Biochemist: The target is a RuvC-like resolvase from unclassified Caudoviricetes.

Target sequence: MARSRVVMGADPGETTGLAAFAGGKIAWSAEVPNAIDGIIEFIATDQLPRFDVLVIESFIVEPDFVGRAFASEVLGILYAHAKSIGAEVYLQTRSQKALVKRGTEAERFAWLRSHGYEGSSHVLDAITHCLLRLRREKNLEVVRKHWP

Starting minibinder: QDDFFEQFLKHFSKKAFKEILRLIFRARGKDPDDPETERFIQRKVDTWNREDFVEEIAEEFRRR

Structural biologist: Every structure and binding effect we discuss is computed, not measured.

Biochemist: What does p.Glu19Phe do?

Structural biologist: Predicted binding is much weaker. In the binder's second helix, Glu19 lies against target Ile40 and Ile77. Phenylalanine keeps both and adds Ile43, but binder Phe12, Lys15 and Ala16 each lose a contact. The rigid ring may displace its neighbours despite suiting the hydrophobic surroundings.

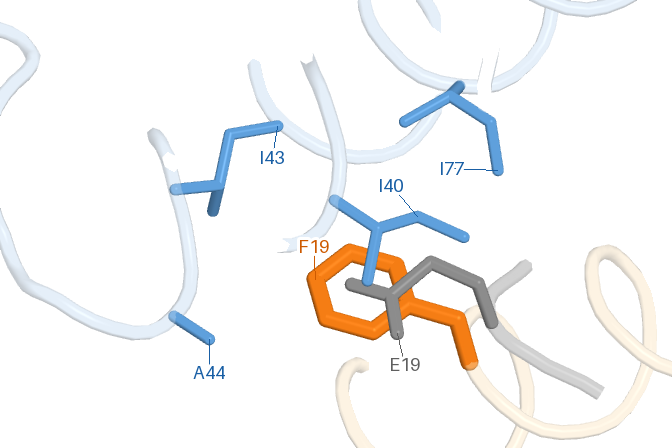
p.Glu19Phe beside target Ile40, Ile43 and Ile77, with the old side chain gray, the new one orange and target residues blue. Each close-up shows one of several predicted models, with close polar atoms joined by dashes; only those that persist from model to model count as bonds in the text.

Biochemist: And p.Ala16Thr, in the same helix?

Structural biologist: The modelled interaction gets weaker. Ala16 rests against target Glu73; threonine adds a hydrogen bond to it and reaches Ile77. However, binder Ile20 loses target Gly76 and Ile77, and binder Leu23 loses Ile43. The branched side chain probably props the helix away.

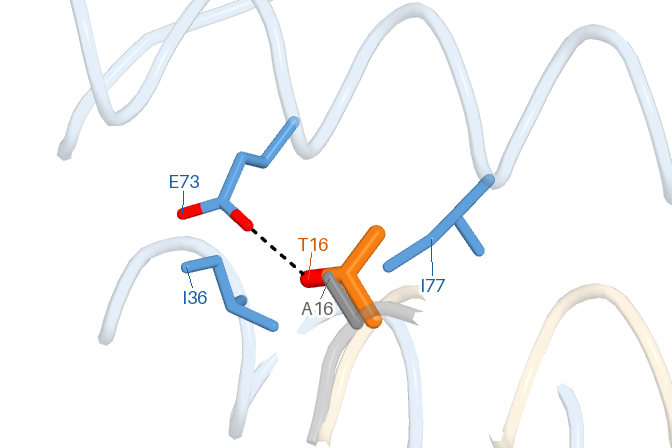
p.Ala16Thr with target Ile36, Glu73 and Ile77.

Biochemist: How does p.Arg26Met/p.Phe61Tyr fare?

Structural biologist: Predicted binding is far weaker, and the candidate cannot be placed reliably. Binder Arg26 had only grazed target Ile43, His81, Ser84 and Ile85, while Phe61, in the fourth helix, covered target Gly76, Tyr79 and Ala80. Burying a hydroxyl or removing a charge could hurt, but I cannot separate the swaps.

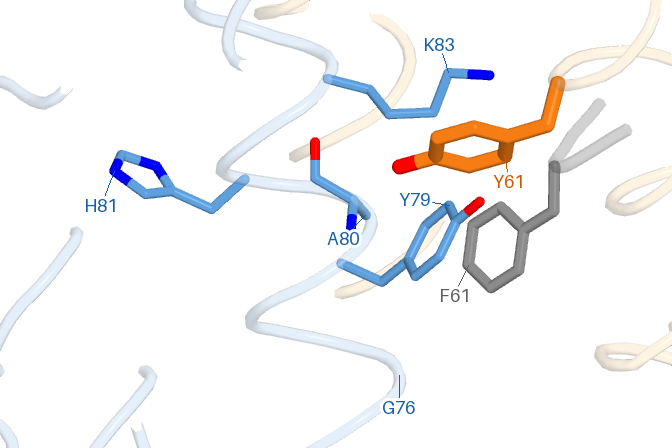
p.Phe61Tyr near target Gly76, Tyr79 and Ala80, with the variant laid onto the parent's pose.

Biochemist: What about p.Phe4Ser/p.Phe8Tyr, in the first helix?

Structural biologist: Predicted binding is essentially unchanged, so the parent sequence stays. Ser4 keeps only a trace of phenylalanine's contact with target Leu91. Tyr8 retains target Ser72 and Leu75, adds Phe59 and Val61, and hydrogen-bonds to the Phe59 backbone. Gain and loss may cancel.

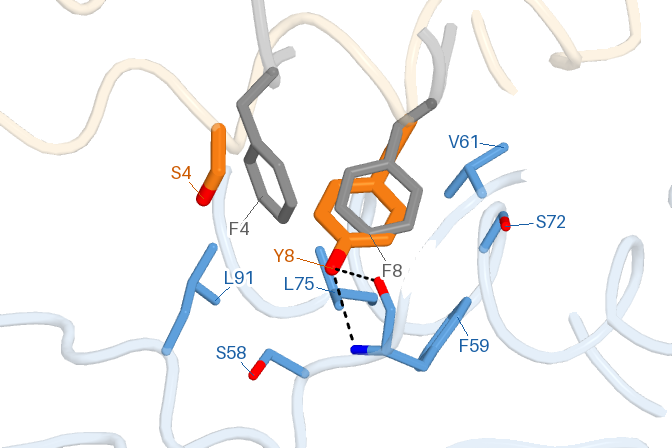
p.Phe4Ser/p.Phe8Tyr with target Phe59, Val61, Ser72, Leu75 and Leu91.

Biochemist: What happens with p.Ala27Tyr?

Structural biologist: The modelled interaction gets much weaker. Ala27, further along the second helix, sits against target Ser84. Tyrosine also reaches Lys83, but binder Leu23 loses target Ile43. There seems to be too little room for a ring without shifting the helix.

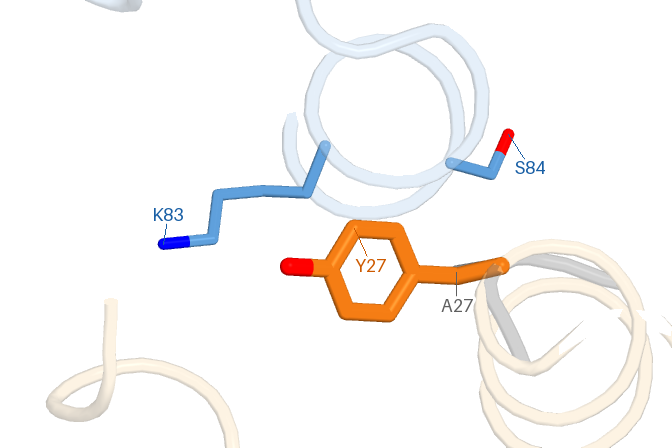
p.Ala27Tyr with target Lys83 and Ser84.

Biochemist: And p.Lys15Ala/p.Leu23Val?

Structural biologist: Much weaker predicted binding, in a different pose. Binder Lys15 formed a salt bridge with target Asp37 and lay along Ile36 and Ile40; alanine holds no lasting contact. Binder Leu23 nestled among target Ile43, Ala80 and His81, whereas valine ends up at Asp37 and Ile40. Either shortening could unseat the helix.

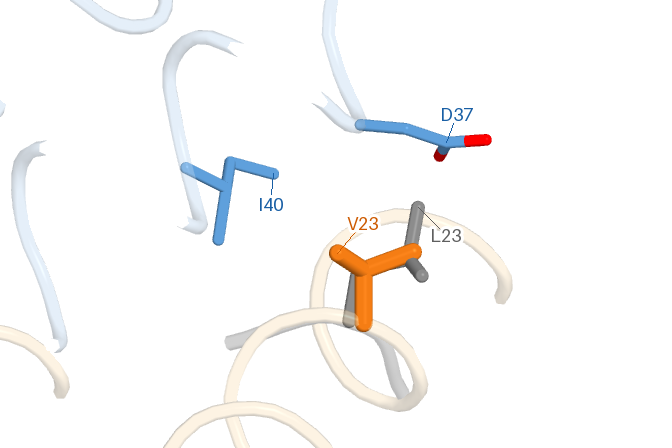
p.Leu23Val near target Asp37 and Ile40, with the old binder laid onto the new pose.

Biochemist: What does p.Glu19Asp give?

Structural biologist: Weaker predicted binding, and the binder repositions. Aspartate keeps the charge but loses target Ile40 and Ile77. That suggests glutamate's extra methylene matters for reaching this hydrophobic patch.

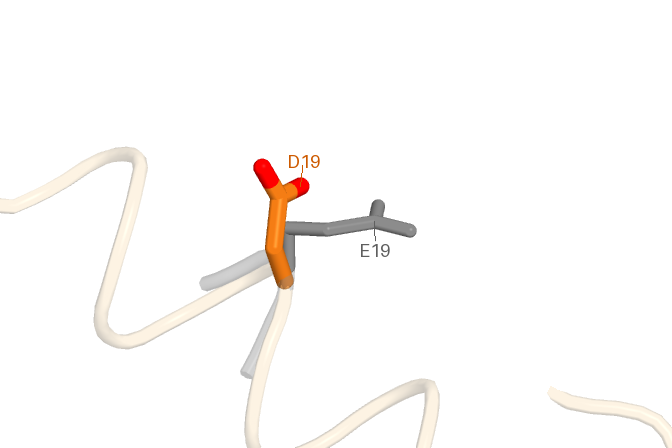
p.Glu19Asp, with the old binder laid onto the new pose and no target residue close enough to draw.

Biochemist: And p.Glu19Leu?

Structural biologist: The modelled interaction gets far weaker, with no trustworthy placement of the binder. Leucine would seem a natural partner for target Ile40 and Ile77. Its branching may fit badly where glutamate lay, though there are no dependable contacts to confirm that.

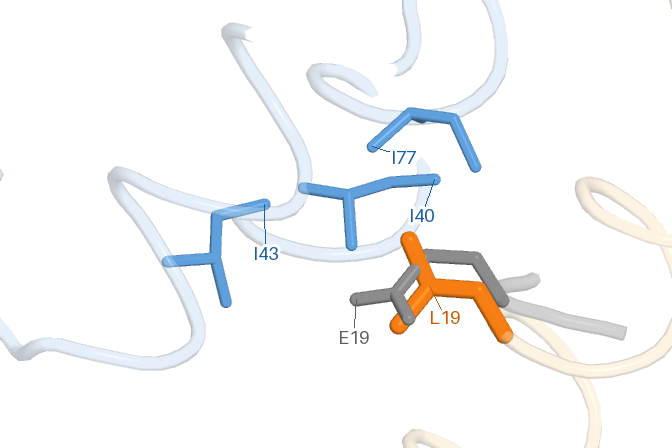
p.Glu19Leu with target Ile40, Ile43 and Ile77.

Biochemist: What about p.Glu59Arg, in the fourth helix?

Structural biologist: Predicted binding is stronger, and this candidate becomes the parent sequence. Neither side chain stays in touch with the target, although binder Phe4 gains target Ile60. The charge reversal might alter the binder's own stability or long-range electrostatics; the contacts don't explain the result.

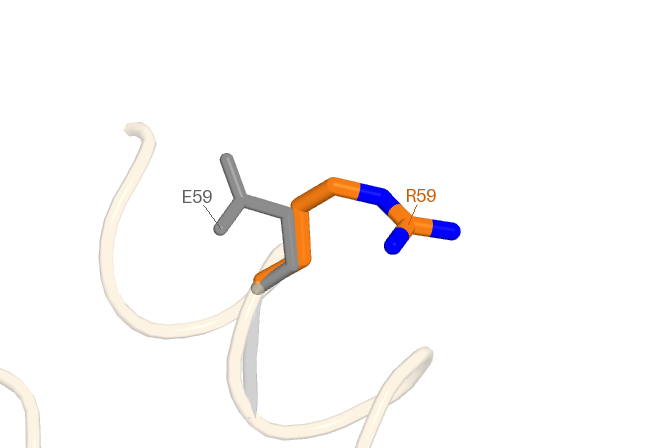
p.Glu59Arg, with no target residue close enough to draw.

Biochemist: How does p.Phe8Ala/p.Phe53Leu compare with that parent?

Structural biologist: The modelled interaction gets stronger, so both swaps join Arg59 in the parent sequence. Binder Phe8 contacted target Ile60, Ser72, Leu75 and Gly76; alanine merely brushes Val61 and Ser72. Binder Phe4 trades target Ile60 and Leu91 for Phe59, Val61 and Leu75, perhaps using the vacated space. Position 53, in the fourth helix, makes no lasting target contact either way, but could act through the fold. Neither swap can claim the credit alone.

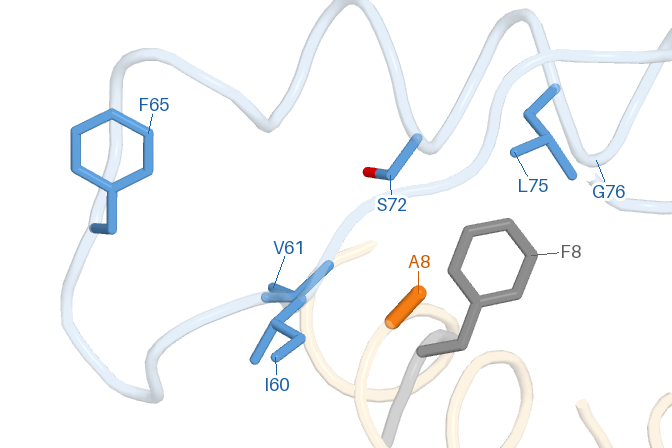
p.Phe8Ala with target Ile60, Val61, Ser72, Leu75 and Gly76.

Biochemist: What does p.Gln1Ser/p.Glu19Phe do?

Structural biologist: It makes predicted binding much weaker. At the binder's N-terminus, serine gives up glutamine's contact with target Leu91. Phe19 again adds target Ile43 to Ile40 and Ile77, while binder Phe4 slips from target Phe59 and Val61 to Tyr79 and Leu91. I suspect Phe19, given its earlier effect alone.

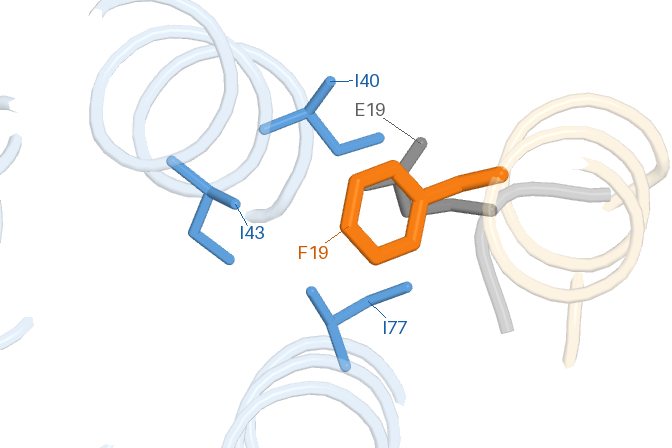
p.Glu19Phe with target Ile40, Ile43 and Ile77.

Biochemist: And p.Glu19Phe/p.Ile57Val?

Structural biologist: Again the modelled interaction gets far weaker. Position 57, in the fourth helix, has no persistent target contact before or after. Phe19 meets the same isoleucines, while binder Phe4, Phe5 and Phe12 lose target Val61, Leu75 and Ser72, respectively. The ring at 19 is the recurring feature, though valine could contribute.

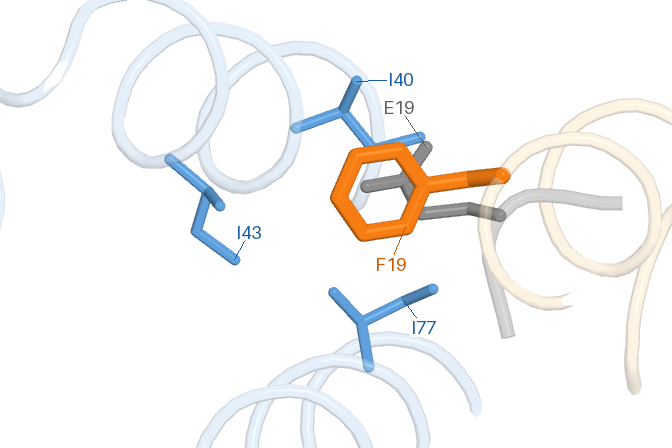
p.Glu19Phe among target Ile40, Ile43 and Ile77.

Biochemist: What about p.Gln1Ser alone?

Structural biologist: Predicted binding hardly moves, and the parent sequence keeps glutamine. Serine only skims target Leu91, so that terminal contact appears dispensable. This also points to Phe19 as the problem when the two were paired.

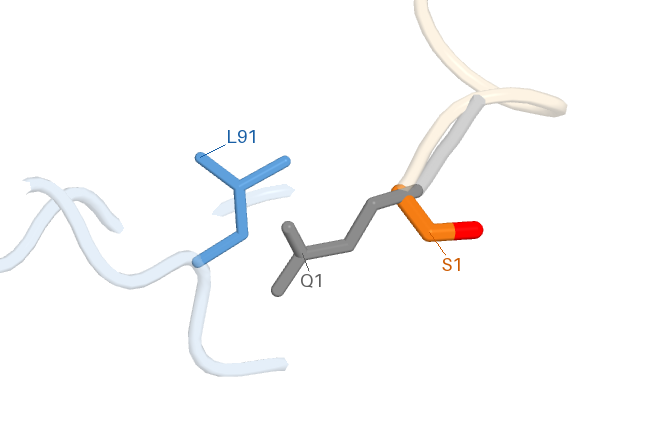
p.Gln1Ser with target Leu91.

Biochemist: How does p.Phe4Glu fare?

Structural biologist: Predicted binding is much weaker. Binder Phe4 was lying against target Phe59, Val61 and Leu75. Glutamate abandons them for Ile60 and a hydrogen bond to Ser58, probably poor compensation for hydrophobic burial. Serine was tolerated here, but it is uncharged and had Tyr8 covering that patch; this parent has Ala8.

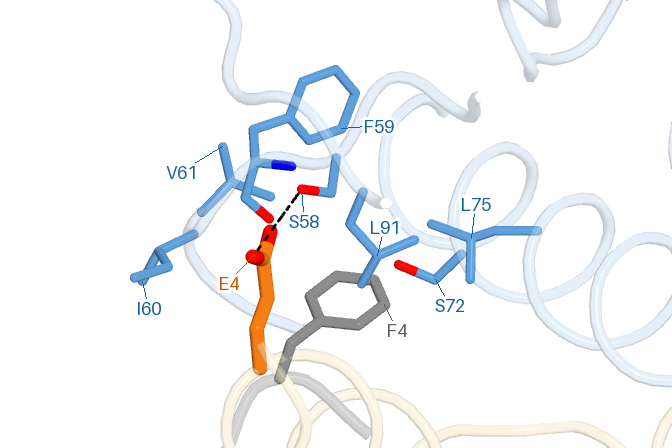
p.Phe4Glu with target Ser58, Phe59, Ile60, Val61 and Leu75.

Biochemist: And p.His11Lys, in the first helix?

Structural biologist: The modelled interaction gets weaker. Histidine makes only glancing contact with target Val61 and Glu73, while lysine lies against Phe65. A charge beside that nonpolar loop residue may be unfavourable, but the contacts offer no clear explanation.

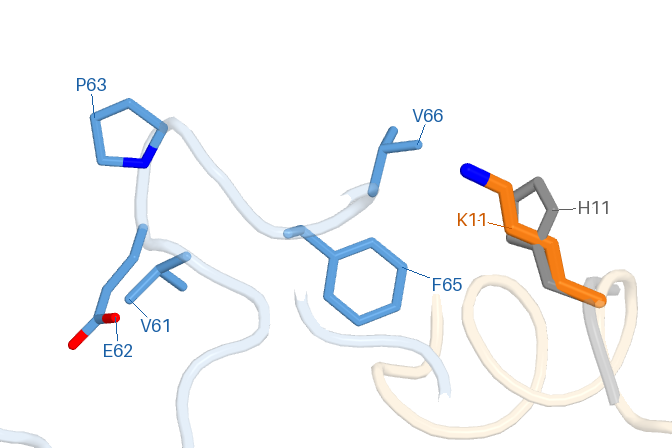
p.His11Lys with target Val61, Glu62, Pro63 and Phe65.

Biochemist: What happens with p.Leu23Trp?

Structural biologist: Predicted binding becomes far weaker. Tryptophan keeps target Ala80, hydrogen-bonds to its backbone and reaches Lys83 and Ser84, but leaves Ile43 and His81. Binder Phe4, Phe5 and Phe12 each lose a contact too. The indole is probably too large for leucine's niche.

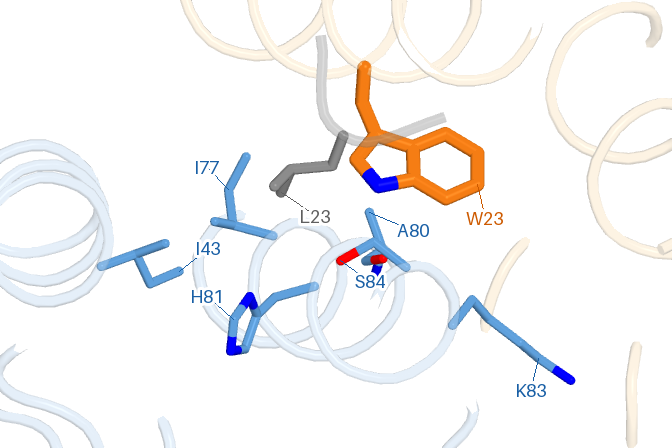
p.Leu23Trp with target Ile43, Ala80, His81, Lys83 and Ser84.

Biochemist: What does p.Glu19Met give?

Structural biologist: About the same predicted binding, so Glu19 stays. Methionine touches target Ile40, Ile43 and Ile77, as phenylalanine did, but the binder's other contacts hold. With aspartate and leucine also faring poorly, I infer that this position needs a long, slender, flexible side chain, charged or not.

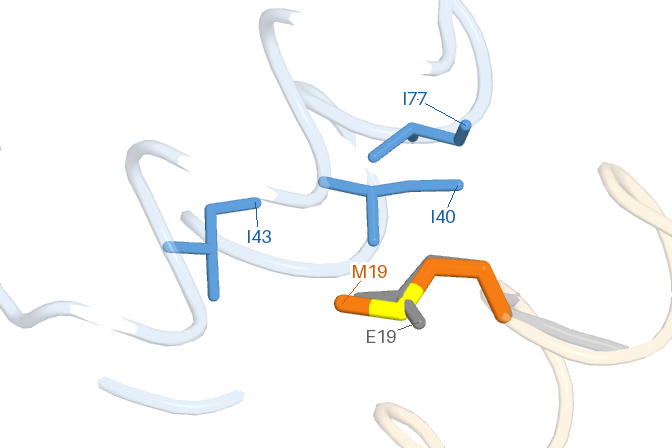
p.Glu19Met with target Ile40, Ile43 and Ile77.

Biochemist: And p.Lys15Gly?

Structural biologist: The modelled interaction gets much weaker, and the binder adopts another pose. Glycine loses the salt bridge to target Asp37 and the contacts with Ile36 and Ile40, and may also loosen the helix. Together with the earlier candidate containing Ala15, this suggests lysine helps hold the binder in place.

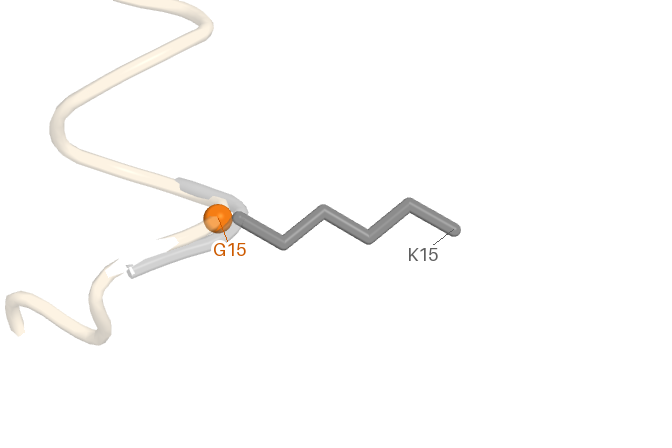
p.Lys15Gly, with the old binder laid onto the new pose and no target residue close enough to draw.

Biochemist: Which design is best overall?

Structural biologist: The one carrying p.Phe8Ala/p.Phe53Leu/p.Glu59Arg. Its predicted binding is far stronger than the starting design's, and its interface is modelled with confidence.

Final sequence: QDDFFEQALKHFSKKAFKEILRLIFRARGKDPDDPETERFIQRKVDTWNREDLVEEIAREFRRR

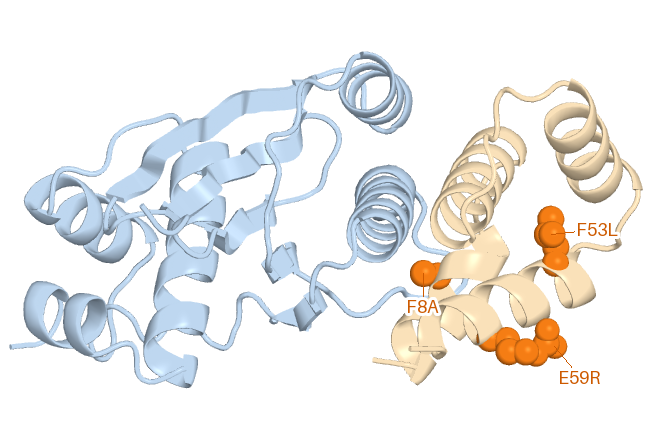
The whole final complex, with the target pale blue, the binder pale orange and side chains that differ from the start as orange spheres.

Biochemist: So what does this target want from a binder?

Structural biologist: The predictions favour a snug, largely hydrophobic fit along the target helix running from Ser72 to Ser84. Binder Phe5, Phe12, Ile20 and Phe61 cover that surface, though none was swapped alone. Binder Ser13 hydrogen-bonds to target Glu73, and in the final model binder Arg26 hydrogen-bonds to target His81 and Ser84.

On the binder's second helix, they favour lysine at 15 to pair with target Asp37, small alanines at 16 and 27, and flexible glutamate or methionine at 19 over target Ile40 and Ile77. Leucine suits position 23, between target Ile43, Ala80 and His81. With alanine at binder position 8, they favour phenylalanine at 4 against target Phe59, Val61 and Leu75. Histidine is preferred to lysine at 11, and Arg59 helps for reasons that remain unclear.

They argue against aromatic rings at binder positions 19, 23 and 27, threonine at 16, leucine or aspartate at 19, glutamate at 4, and removing the Lys15 side chain. In these models, a new contact or hydrogen bond seldom pays when it disturbs the surrounding fit.